# Shaping an antibody interface against YoeB

One glutamate, on a helix of the endoribonuclease YoeB, stood out in this binding site: five residues from a single loop of the starting antibody gathered around it. Nearby lay a nonpolar patch of leucines and phenylalanines.

YoeB sequence: MKKIWFDEAWDDYIYWQAQDKKTIKRINALLKDIERNYFSGIGKPEPLKGELSGFWSRRIDDTNRLLYRINNDTLEILSCRSHYDDK

The binder was an antibody Fv, comprising the variable domains of a heavy chain (HC) and a light chain (LC).

Starting sequences: VH: QVQLVQSGAEVKKPGASVKVSCKASGYEFTVYAIHWVRQAPGQGLEWMGRISMFKGRTKYAPRLQDRVTMTRDTSTSTVYMELSSLRSEDTAVYYCARDNSNSTRLGSALAYWGQGTTVTVSS VL: DVVMTQSPLSLPVTLGQPASISCKSSQSLLDSNGINFLNWFQQRPGQSPRRLIYKASELASGVPDRFSGSGSGTDFTLKISRVEAEDVGVYYCMQDFQFPYTFGQGTRLEIK

Folding the sequences together gives this model.
């Protein structure tokens, strides 16, 4: 599955590679699960509202979320650090 | 129709600051980065930096990083570039530009450009 | 910083004839996926720059197919198969491989 990392999401991913390998492993597990099941599975998938309508959230841990969208079978990753603001 | 419309020309004295705006329309503002590029009279193009819209993260050209600040206002779909401690060498046309994709690591940089804002620094 | 060097800096050309502009980078712009992070821009007199080519060889939307890009790694070329009057302006290469993004010095294309 093709993945597109938005600039801020890639910065988040690199941050986790340098800071916390447990978090990076969780993110990788979520990404693999999304490839099998776009909108269901691990991490309590939830759709976002407002200006982020079309994006989904999966839980990384208590503080952090993976925000993503599926576009023509391409996984677009918006963020993988901190809570999202539902706008 | 992606559009980037910039604020009007500015005349400043050395030591002052300038803040140029770039209002975006015709696309999902929060998912694309905006870059700033300047061009001194009769000179080439110099990349100044970029701001990513979702979290407002910035990367600045090392030459300018102590003097440049880029911000955005998602409620008005507007990006700002502020340059402080102005010198006569900062006289230039300042452009905002957007990439073609929502990730700069995919290439395709600077697909869409604003009309430019002339900033003149003179005593 | 990646240094981008264009040649020639001035390019007088006869209408209807081909034109070619060289761009060389101080380091490879080719990534591990085979993508060259090299762009070409045209700036007509009094106008904002316009992107012509991205990824070394991909034609940007709305750009006439008489423009083409080629090259890889450190050596790149922009070609115009038949120069038209509207092609007058300054042409810049730019790398988007790493920050800071850097431009070539520009090549002024004029009709002789």
């Amino acid at each position: 599955m093709k993945k597109i990392w938005f600039d801020e999401a890639w910065d988040d991913y690199i941050y986790w590679q340098a800071q916390d390998k447990k978090t990076i492993k969780r993110i990788n597990a979520l990404l693999k699960d999304i490839e099998r099941n776009y909108f269901s599975g691990i991490g309590k998938p939830e759709p976002l509202k407002g200006e982020l309508s079309g994006f989904w959230s999966r839980r990384i841990d208590d503080t952090n979320r993976l925000l993503y969208r599926i576009n023509n079978d391409t996984l677009e990753i918006l963020s993988c650090r901190s809570h999202y603001d539902d706008k | 129709q992606v559009q980037l419309v910039q604020s009007g020309a500015e005349v400043k004295k050395p030591g002052a600051s300038v803040k140029v705006s770039c209002k975006a329309s015709g696309y999902e503002f929060t998912v694309y980065a905006i870059h700033w590029v300047r061009q001194a009279p009769g000179q080439g193009l110099e990349w100044m930096g970029r701001i990513s819209m979702f979290k407002g993260r910035t990367k600045y050209a090392p030459r300018l990083q102590d003097r440049v600040t880029m911000t955005r206002d998602t409620s008005t779909s507007t990006v700002y570039m502020e340059l402080s401690s102005l010198r006569s060498e900062d006289t230039a046309v300042y452009y905002c530009a957007r990439d073609n994709s929502n990730s700069t690591r995919l290439g395709s940089a600077l697909a869409y450009w604003g009309q430019g804002t002339t900033v003149t620094v003179s005593s | 910083d990646v240094v981008m060097t264009q040649s020639p800096l001035s390019l007088p050309v006869t209408l209807g004839q081909p034109a070619s502009i060289s761009c060389k980078s101080s380091q490879s712009l080719l990534d591990s996926n085979g993508i060259n992070f090299l762009n070409w821009f045209q700036q007509r007199p009094g106008q904002s720059p316009r992107r012509l080519i991205y990824k070394a060889s991909e034609l940007a939307s709305g750009v006439p197919d008489r423009f083409s890009g080629s090259g890889s790694g450190t050596d790149f070329t922009l070609k115009i198969s038949r120069v038209e009057a509207e092609d007058v302006g300054v042409y810049y290469c730019m790398q988007d491989f790493q920050f800071p993004y850097t431009f070539g010095q520009g090549t002024r294309l004029e009709i002789k």

All structures were computed models, and all binding outcomes were predictions drawn from them, not measurements. Numbering is sequential along each chain. Binder residues carry the prefix HC, and unprefixed residues belong to YoeB. Each mutant was made from, and compared with, the working design, meaning the best variant up to that point.

## The acidic helix and the Glu51 loop

HC p.Arg50Glu, in CDR-H2, gave a poorer predicted binder and was set aside. The arginine had only grazed Asp7 and Asp11, and the glutamate could not be placed reliably. Charge repulsion from those aspartates was a plausible cause.

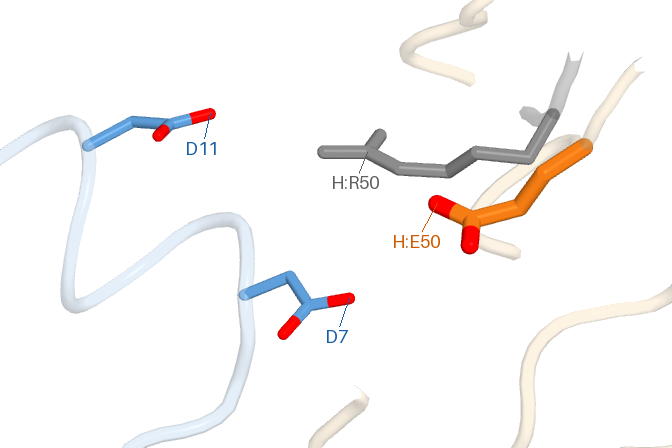
HC p.Arg50Glu near Asp7 and Asp11, with the old side chain gray, the new one orange and YoeB residues blue. Dashes in these pictures mark polar contacts in a single prediction; the discussion ignores those that don't recur across predictions.

With HC p.Glu28Gln, in CDR-H1, the modelled interface improved, and this mutant became the working design. A salt bridge to Arg69 gave way to hydrogen bonds with the backbone of Glu51 and Ser53, while both the glutamine and HC Thr30 settled against Glu51. An amide can donate hydrogen bonds where a carboxylate cannot, which probably suited this loop.

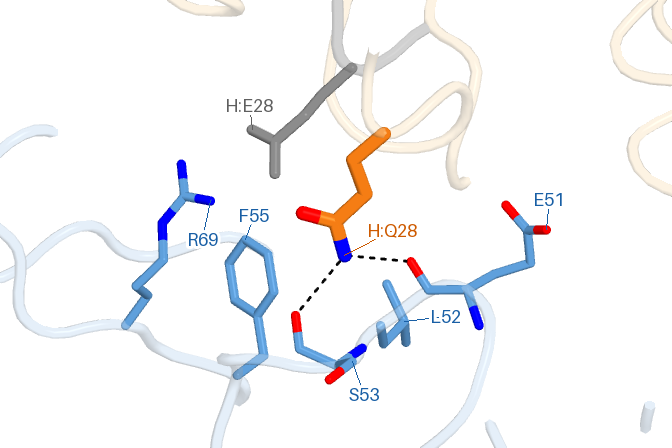
HC p.Glu28Gln beside Glu51, Ser53 and Arg69.

## CDR-H3 and the N-terminal aromatics

HC p.Arg105Pro was predicted to be strongly deleterious and was rejected. The arginine had rested against Trp10, whereas the proline mutant yielded no trustworthy arrangement. Proline restricts the backbone and lacks an amide hydrogen, so it may have distorted CDR-H3.

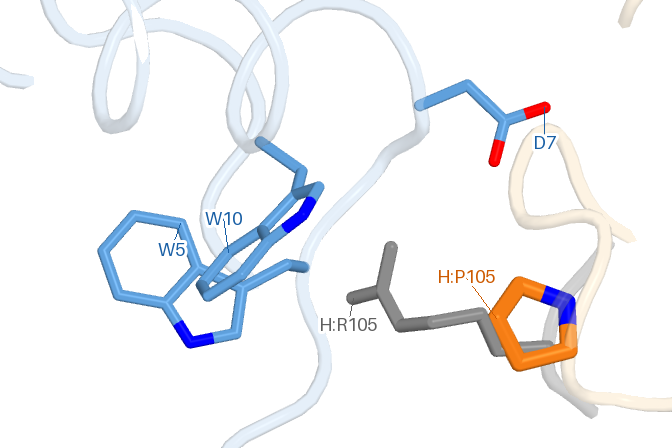
HC p.Arg105Pro with Trp5, Asp7 and Trp10.

At the same position, HC p.Arg105Lys was predicted to be neutral. Lysine preserved the Trp10 contact, although a backbone hydrogen bond between HC Asn102 and Asp7 disappeared. Either long, flexible, basic side chain apparently served, and arginine was retained.

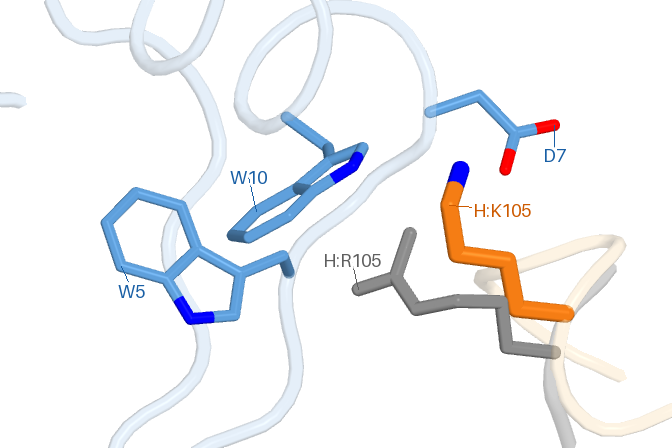
HC p.Arg105Lys with Trp5, Asp7 and Trp10.

The modelled interface deteriorated with HC p.Ser103Tyr, so serine stayed. Its small hydroxyl group had hydrogen-bonded to the Trp5 backbone, while tyrosine lay against Phe6 and Asp7 instead. The added packing seemingly did not repay the lost bond.

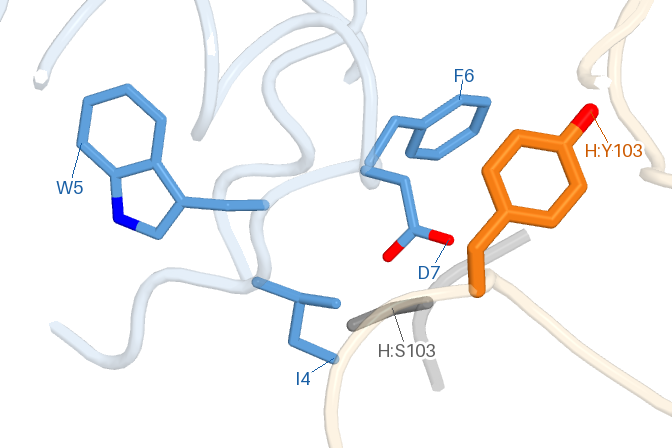
HC p.Ser103Tyr alongside Trp5, Phe6 and Asp7.

## The leucine patch and its rim

HC p.Thr30Ile, in CDR-H1, was predicted to stabilize the complex and was carried forward. Threonine had touched Glu51 and bonded to its backbone, whereas isoleucine leaned on Leu52. Elsewhere, hydrogen bonds appeared from HC Arg57 to Glu8, HC Thr74 to Glu51 and HC Asn102 to Glu76, while HC Asn102 lost its backbone bond to Asp7. Pairing two aliphatic side chains probably helped, though these other shifts may have contributed.

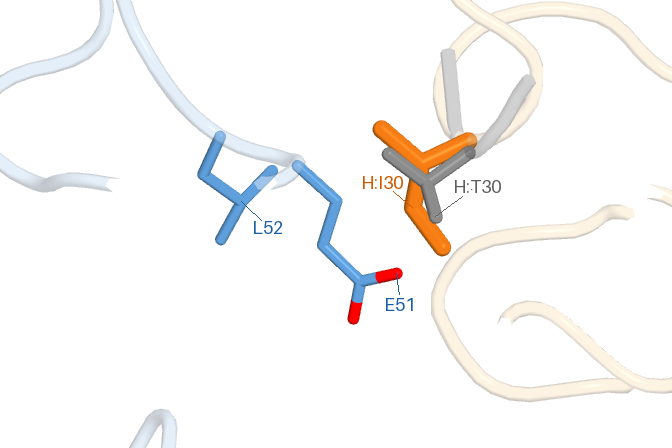
HC p.Thr30Ile next to Glu51 and Leu52.

The CDR-H2 mutant HC p.Phe54Arg was a poorer predicted binder and was discarded. The ring had nestled among Leu52, Leu67, Leu78, Ser79 and Tyr84. Arginine formed a salt bridge with Glu8 and a hydrogen bond with Ser79, but kept only Leu78 as a packing partner. HC Lys55 also switched its salt bridge from Asp12 to Glu8. New polar contacts appeared to be poor compensation for vacating a largely hydrophobic pocket.

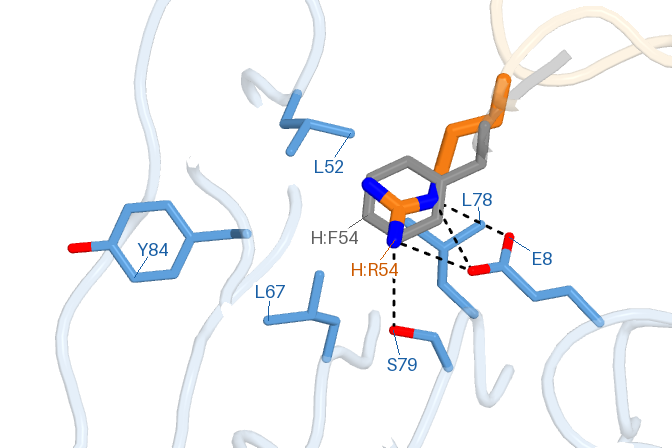
HC p.Phe54Arg among Glu8, Leu52, Leu67, Leu78, Ser79 and Tyr84.

HC p.Val31Ile left predicted binding essentially unchanged and was not adopted. Both side chains reached from CDR-H1 to Phe6 and Phe55, so the extra carbon found no new partner. The hydrogen bonds from HC Thr74 to Glu51 and HC Asn102 to Glu76 vanished without evident cost.

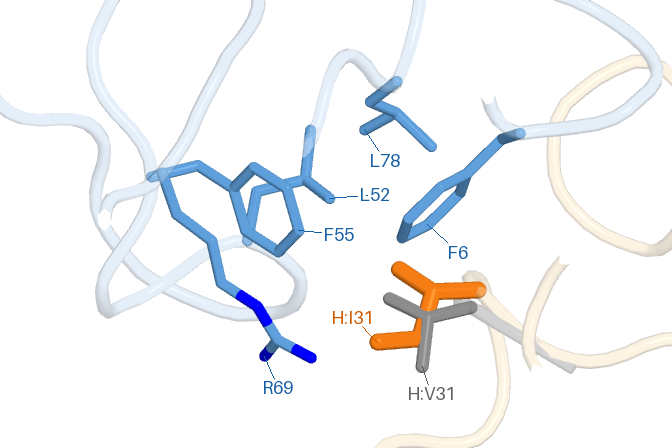
HC p.Val31Ile near Phe6, Phe55 and Leu78.

HC p.Gln28Asp was predicted to destabilize the complex, and glutamine remained. In the working design it hydrogen-bonded to Arg69 and to the backbone of Glu51 and Ser53. Aspartate offered only a salt bridge to Arg69, as glutamate had, again suggesting that the backbone bonds were worth more than the charge pair.

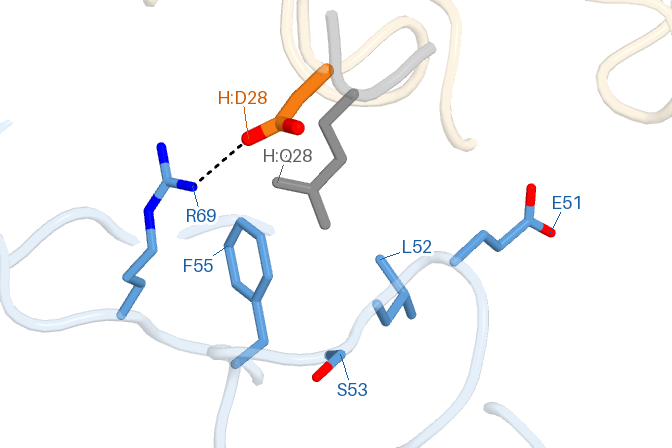
HC p.Gln28Asp beside Glu51, Ser53 and Arg69.

## Polar contacts around Glu8 and Glu51

HC p.Arg57Thr, in CDR-H2, produced a better predicted binder and the next working design. Arginine had formed salt bridges with Asp11 and Asp12, but also sat close to the positive Arg81. Threonine gave up those bridges, kept the packing and its own backbone bond to Glu8, and directed its hydroxyl to the Glu8 side chain, where arginine had bonded to that residue's backbone. Relief of repulsion and the new bond may together have outweighed the losses.

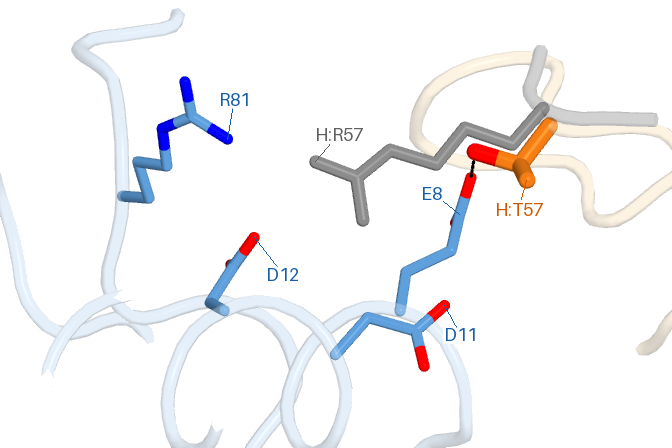
HC p.Arg57Thr with Glu8, Asp11, Asp12 and Arg81.

Nearby, HC p.Lys55Tyr was predicted to be deleterious and was dropped. Tyrosine maintained contacts with Glu8 and Ser79, but replaced the Asp12 salt bridge with packing and a hydrogen bond, and lost the bond to the Arg81 backbone. HC Arg105 also released the Trp5 backbone. Lysine's charged tip, able to serve several acceptors at once, probably fitted this polar niche better.

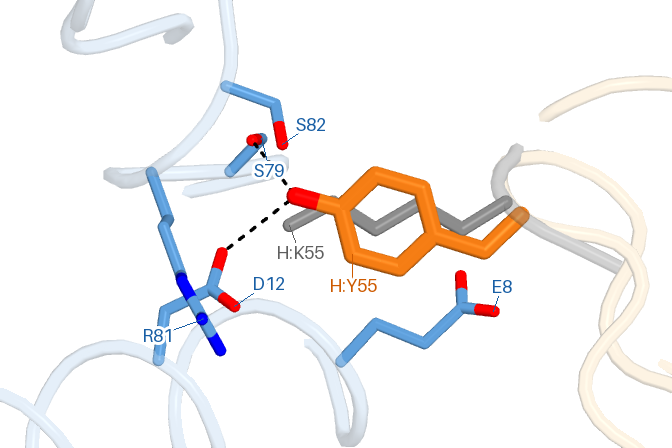
HC p.Lys55Tyr among Glu8, Asp12, Ser79 and Arg81.

Back in CDR-H1, HC p.Gln28Ala made the modelled interface deteriorate and was not kept. Alanine merely brushed Glu51 and made none of glutamine's hydrogen bonds. Other contacts lapsed too, including that of HC Phe54 with Leu52. Glutamine thus seemed to contribute through its amide, beyond simply lacking a negative charge.

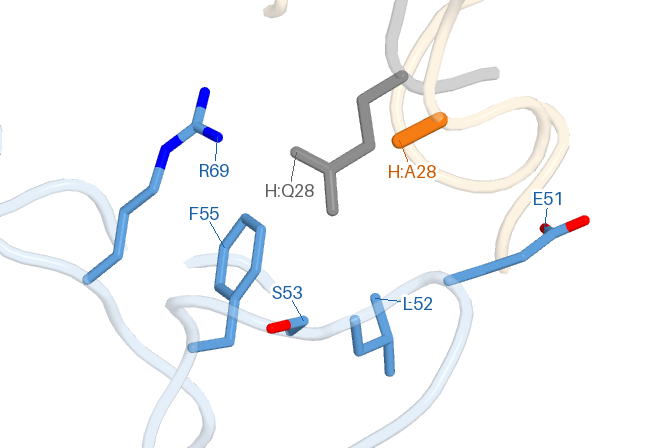
HC p.Gln28Ala beside Glu51, Ser53 and Arg69.

## The stretch from Phe6 to Glu8

HC p.Asn102Gln, in CDR-H3, made no appreciable difference to predicted binding, so asparagine stayed. Either amide lay against Phe6, and the longer one added no contact. The hydrogen bond from HC Thr74 to Glu51 was lost, again with no apparent penalty.

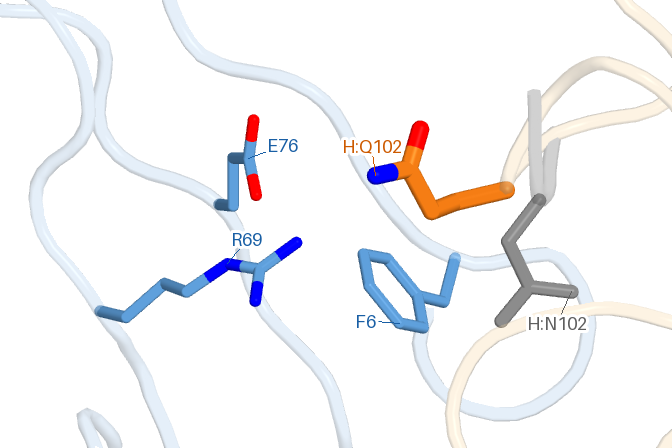
HC p.Asn102Gln near Phe6, Arg69 and Glu76.

The CDR-H2 substitution HC p.Ser52Ile was predicted to be beneficial and joined the working design. Like serine, isoleucine pressed against Glu8. HC Val31 gained contact with Leu78, while hydrogen bonds from HC Gly56 to Glu8 and HC Thr74 to Glu51 disappeared. The larger side chain may have covered the glutamate's aliphatic stem more fully, but the contacts alone did not explain the gain.

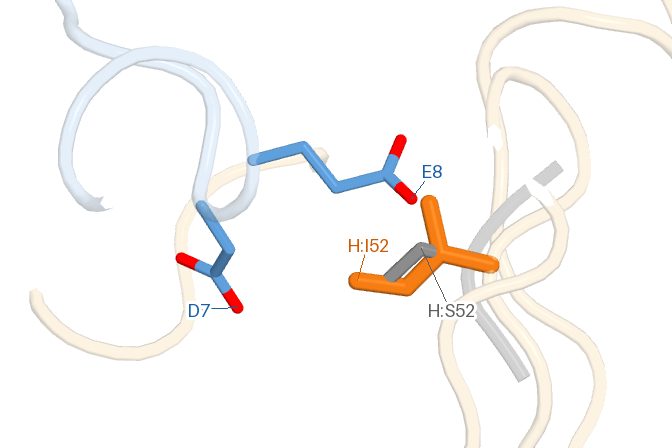
HC p.Ser52Ile next to Asp7 and Glu8.

In CDR-H3, HC p.Thr104Ala was predicted to be neutral, and threonine was retained. Alanine surrendered the side-chain hydrogen bond and packing with Asp7 but preserved the backbone bond, suggesting that the side chain contributed little.

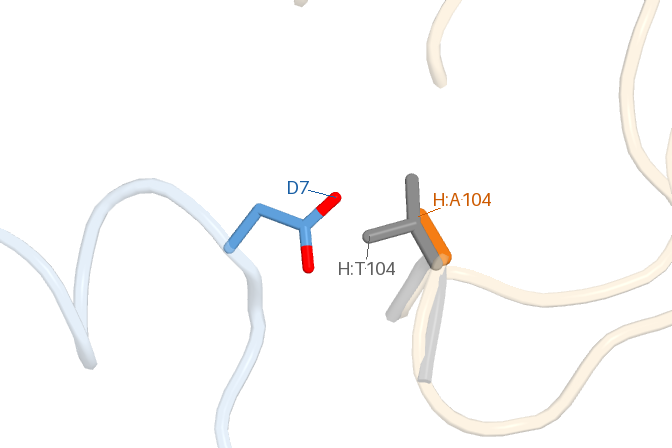
HC p.Thr104Ala beside Asp7.

HC p.Thr104Ser gave a comparable predicted binder, leaving the working design unchanged. Serine kept both the backbone and hydroxyl bonds to Asp7 and lost only the packing. As with alanine, the result pointed to a position that acted mainly through its backbone.

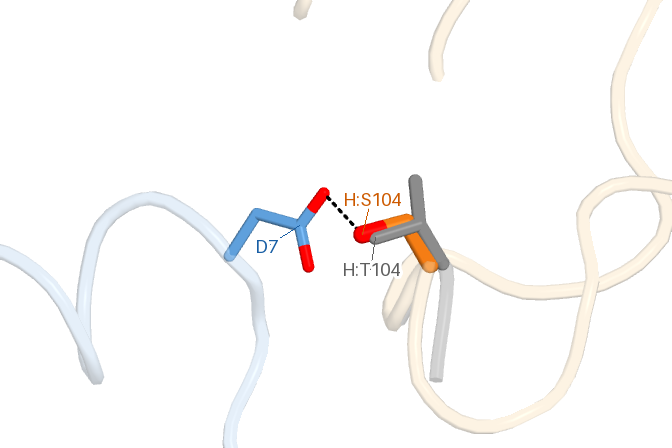
HC p.Thr104Ser beside Asp7.

## The whole interface

The best design combined HC p.Glu28Gln, p.Thr30Ile, p.Ser52Ile and p.Arg57Thr with an unaltered LC. It was a far better predicted binder than the starting Fv, and its interface was modelled with confidence.

Final sequences: VH: QVQLVQSGAEVKKPGASVKVSCKASGYQFIVYAIHWVRQAPGQGLEWMGRIIMFKGTTKYAPRLQDRVTMTRDTSTSTVYMELSSLRSEDTAVYYCARDNSNSTRLGSALAYWGQGTTVTVSS VL: DVVMTQSPLSLPVTLGQPASISCKSSQSLLDSNGINFLNWFQQRPGQSPRRLIYKASELASGVPDRFSGSGSGTDFTLKISRVEAEDVGVYYCMQDFQFPYTFGQGTRLEIK

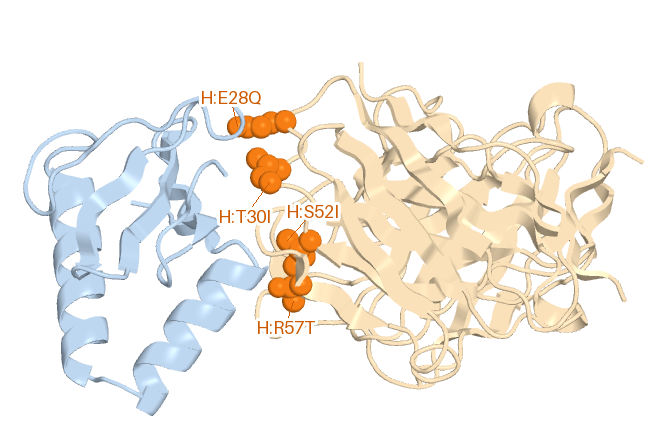
The final complex, with YoeB pale blue, the binder pale orange and side chains that differ from the start as orange spheres.

The predictions favored an interface carried by the three HC loops. In CDR-H2, they preferred aromatic HC Phe54 in the leucine pocket, positively charged HC Lys55 toward Asp12, and the branched HC Ile52 and HC Thr57 against Glu8. In CDR-H1, they favored the neutral amide of HC Gln28 for the Glu51 loop backbone, with aliphatic side chains at HC positions 30 and 31 against Leu52 and Phe55. CDR-H3 fared better with a small hydroxyl at HC position 103, while tolerating either amide at 102, threonine, serine or alanine at 104, and arginine or lysine at 105.

The choices predicted to weaken binding were an acid or alanine at HC position 28, glutamate at 50, arginine at 54, tyrosine at 55 or 103, and above all proline at 105. Salt bridges alone were an unreliable guide: the models generally favored covering YoeB's nonpolar patch and supplying well-placed hydrogen bonds around it.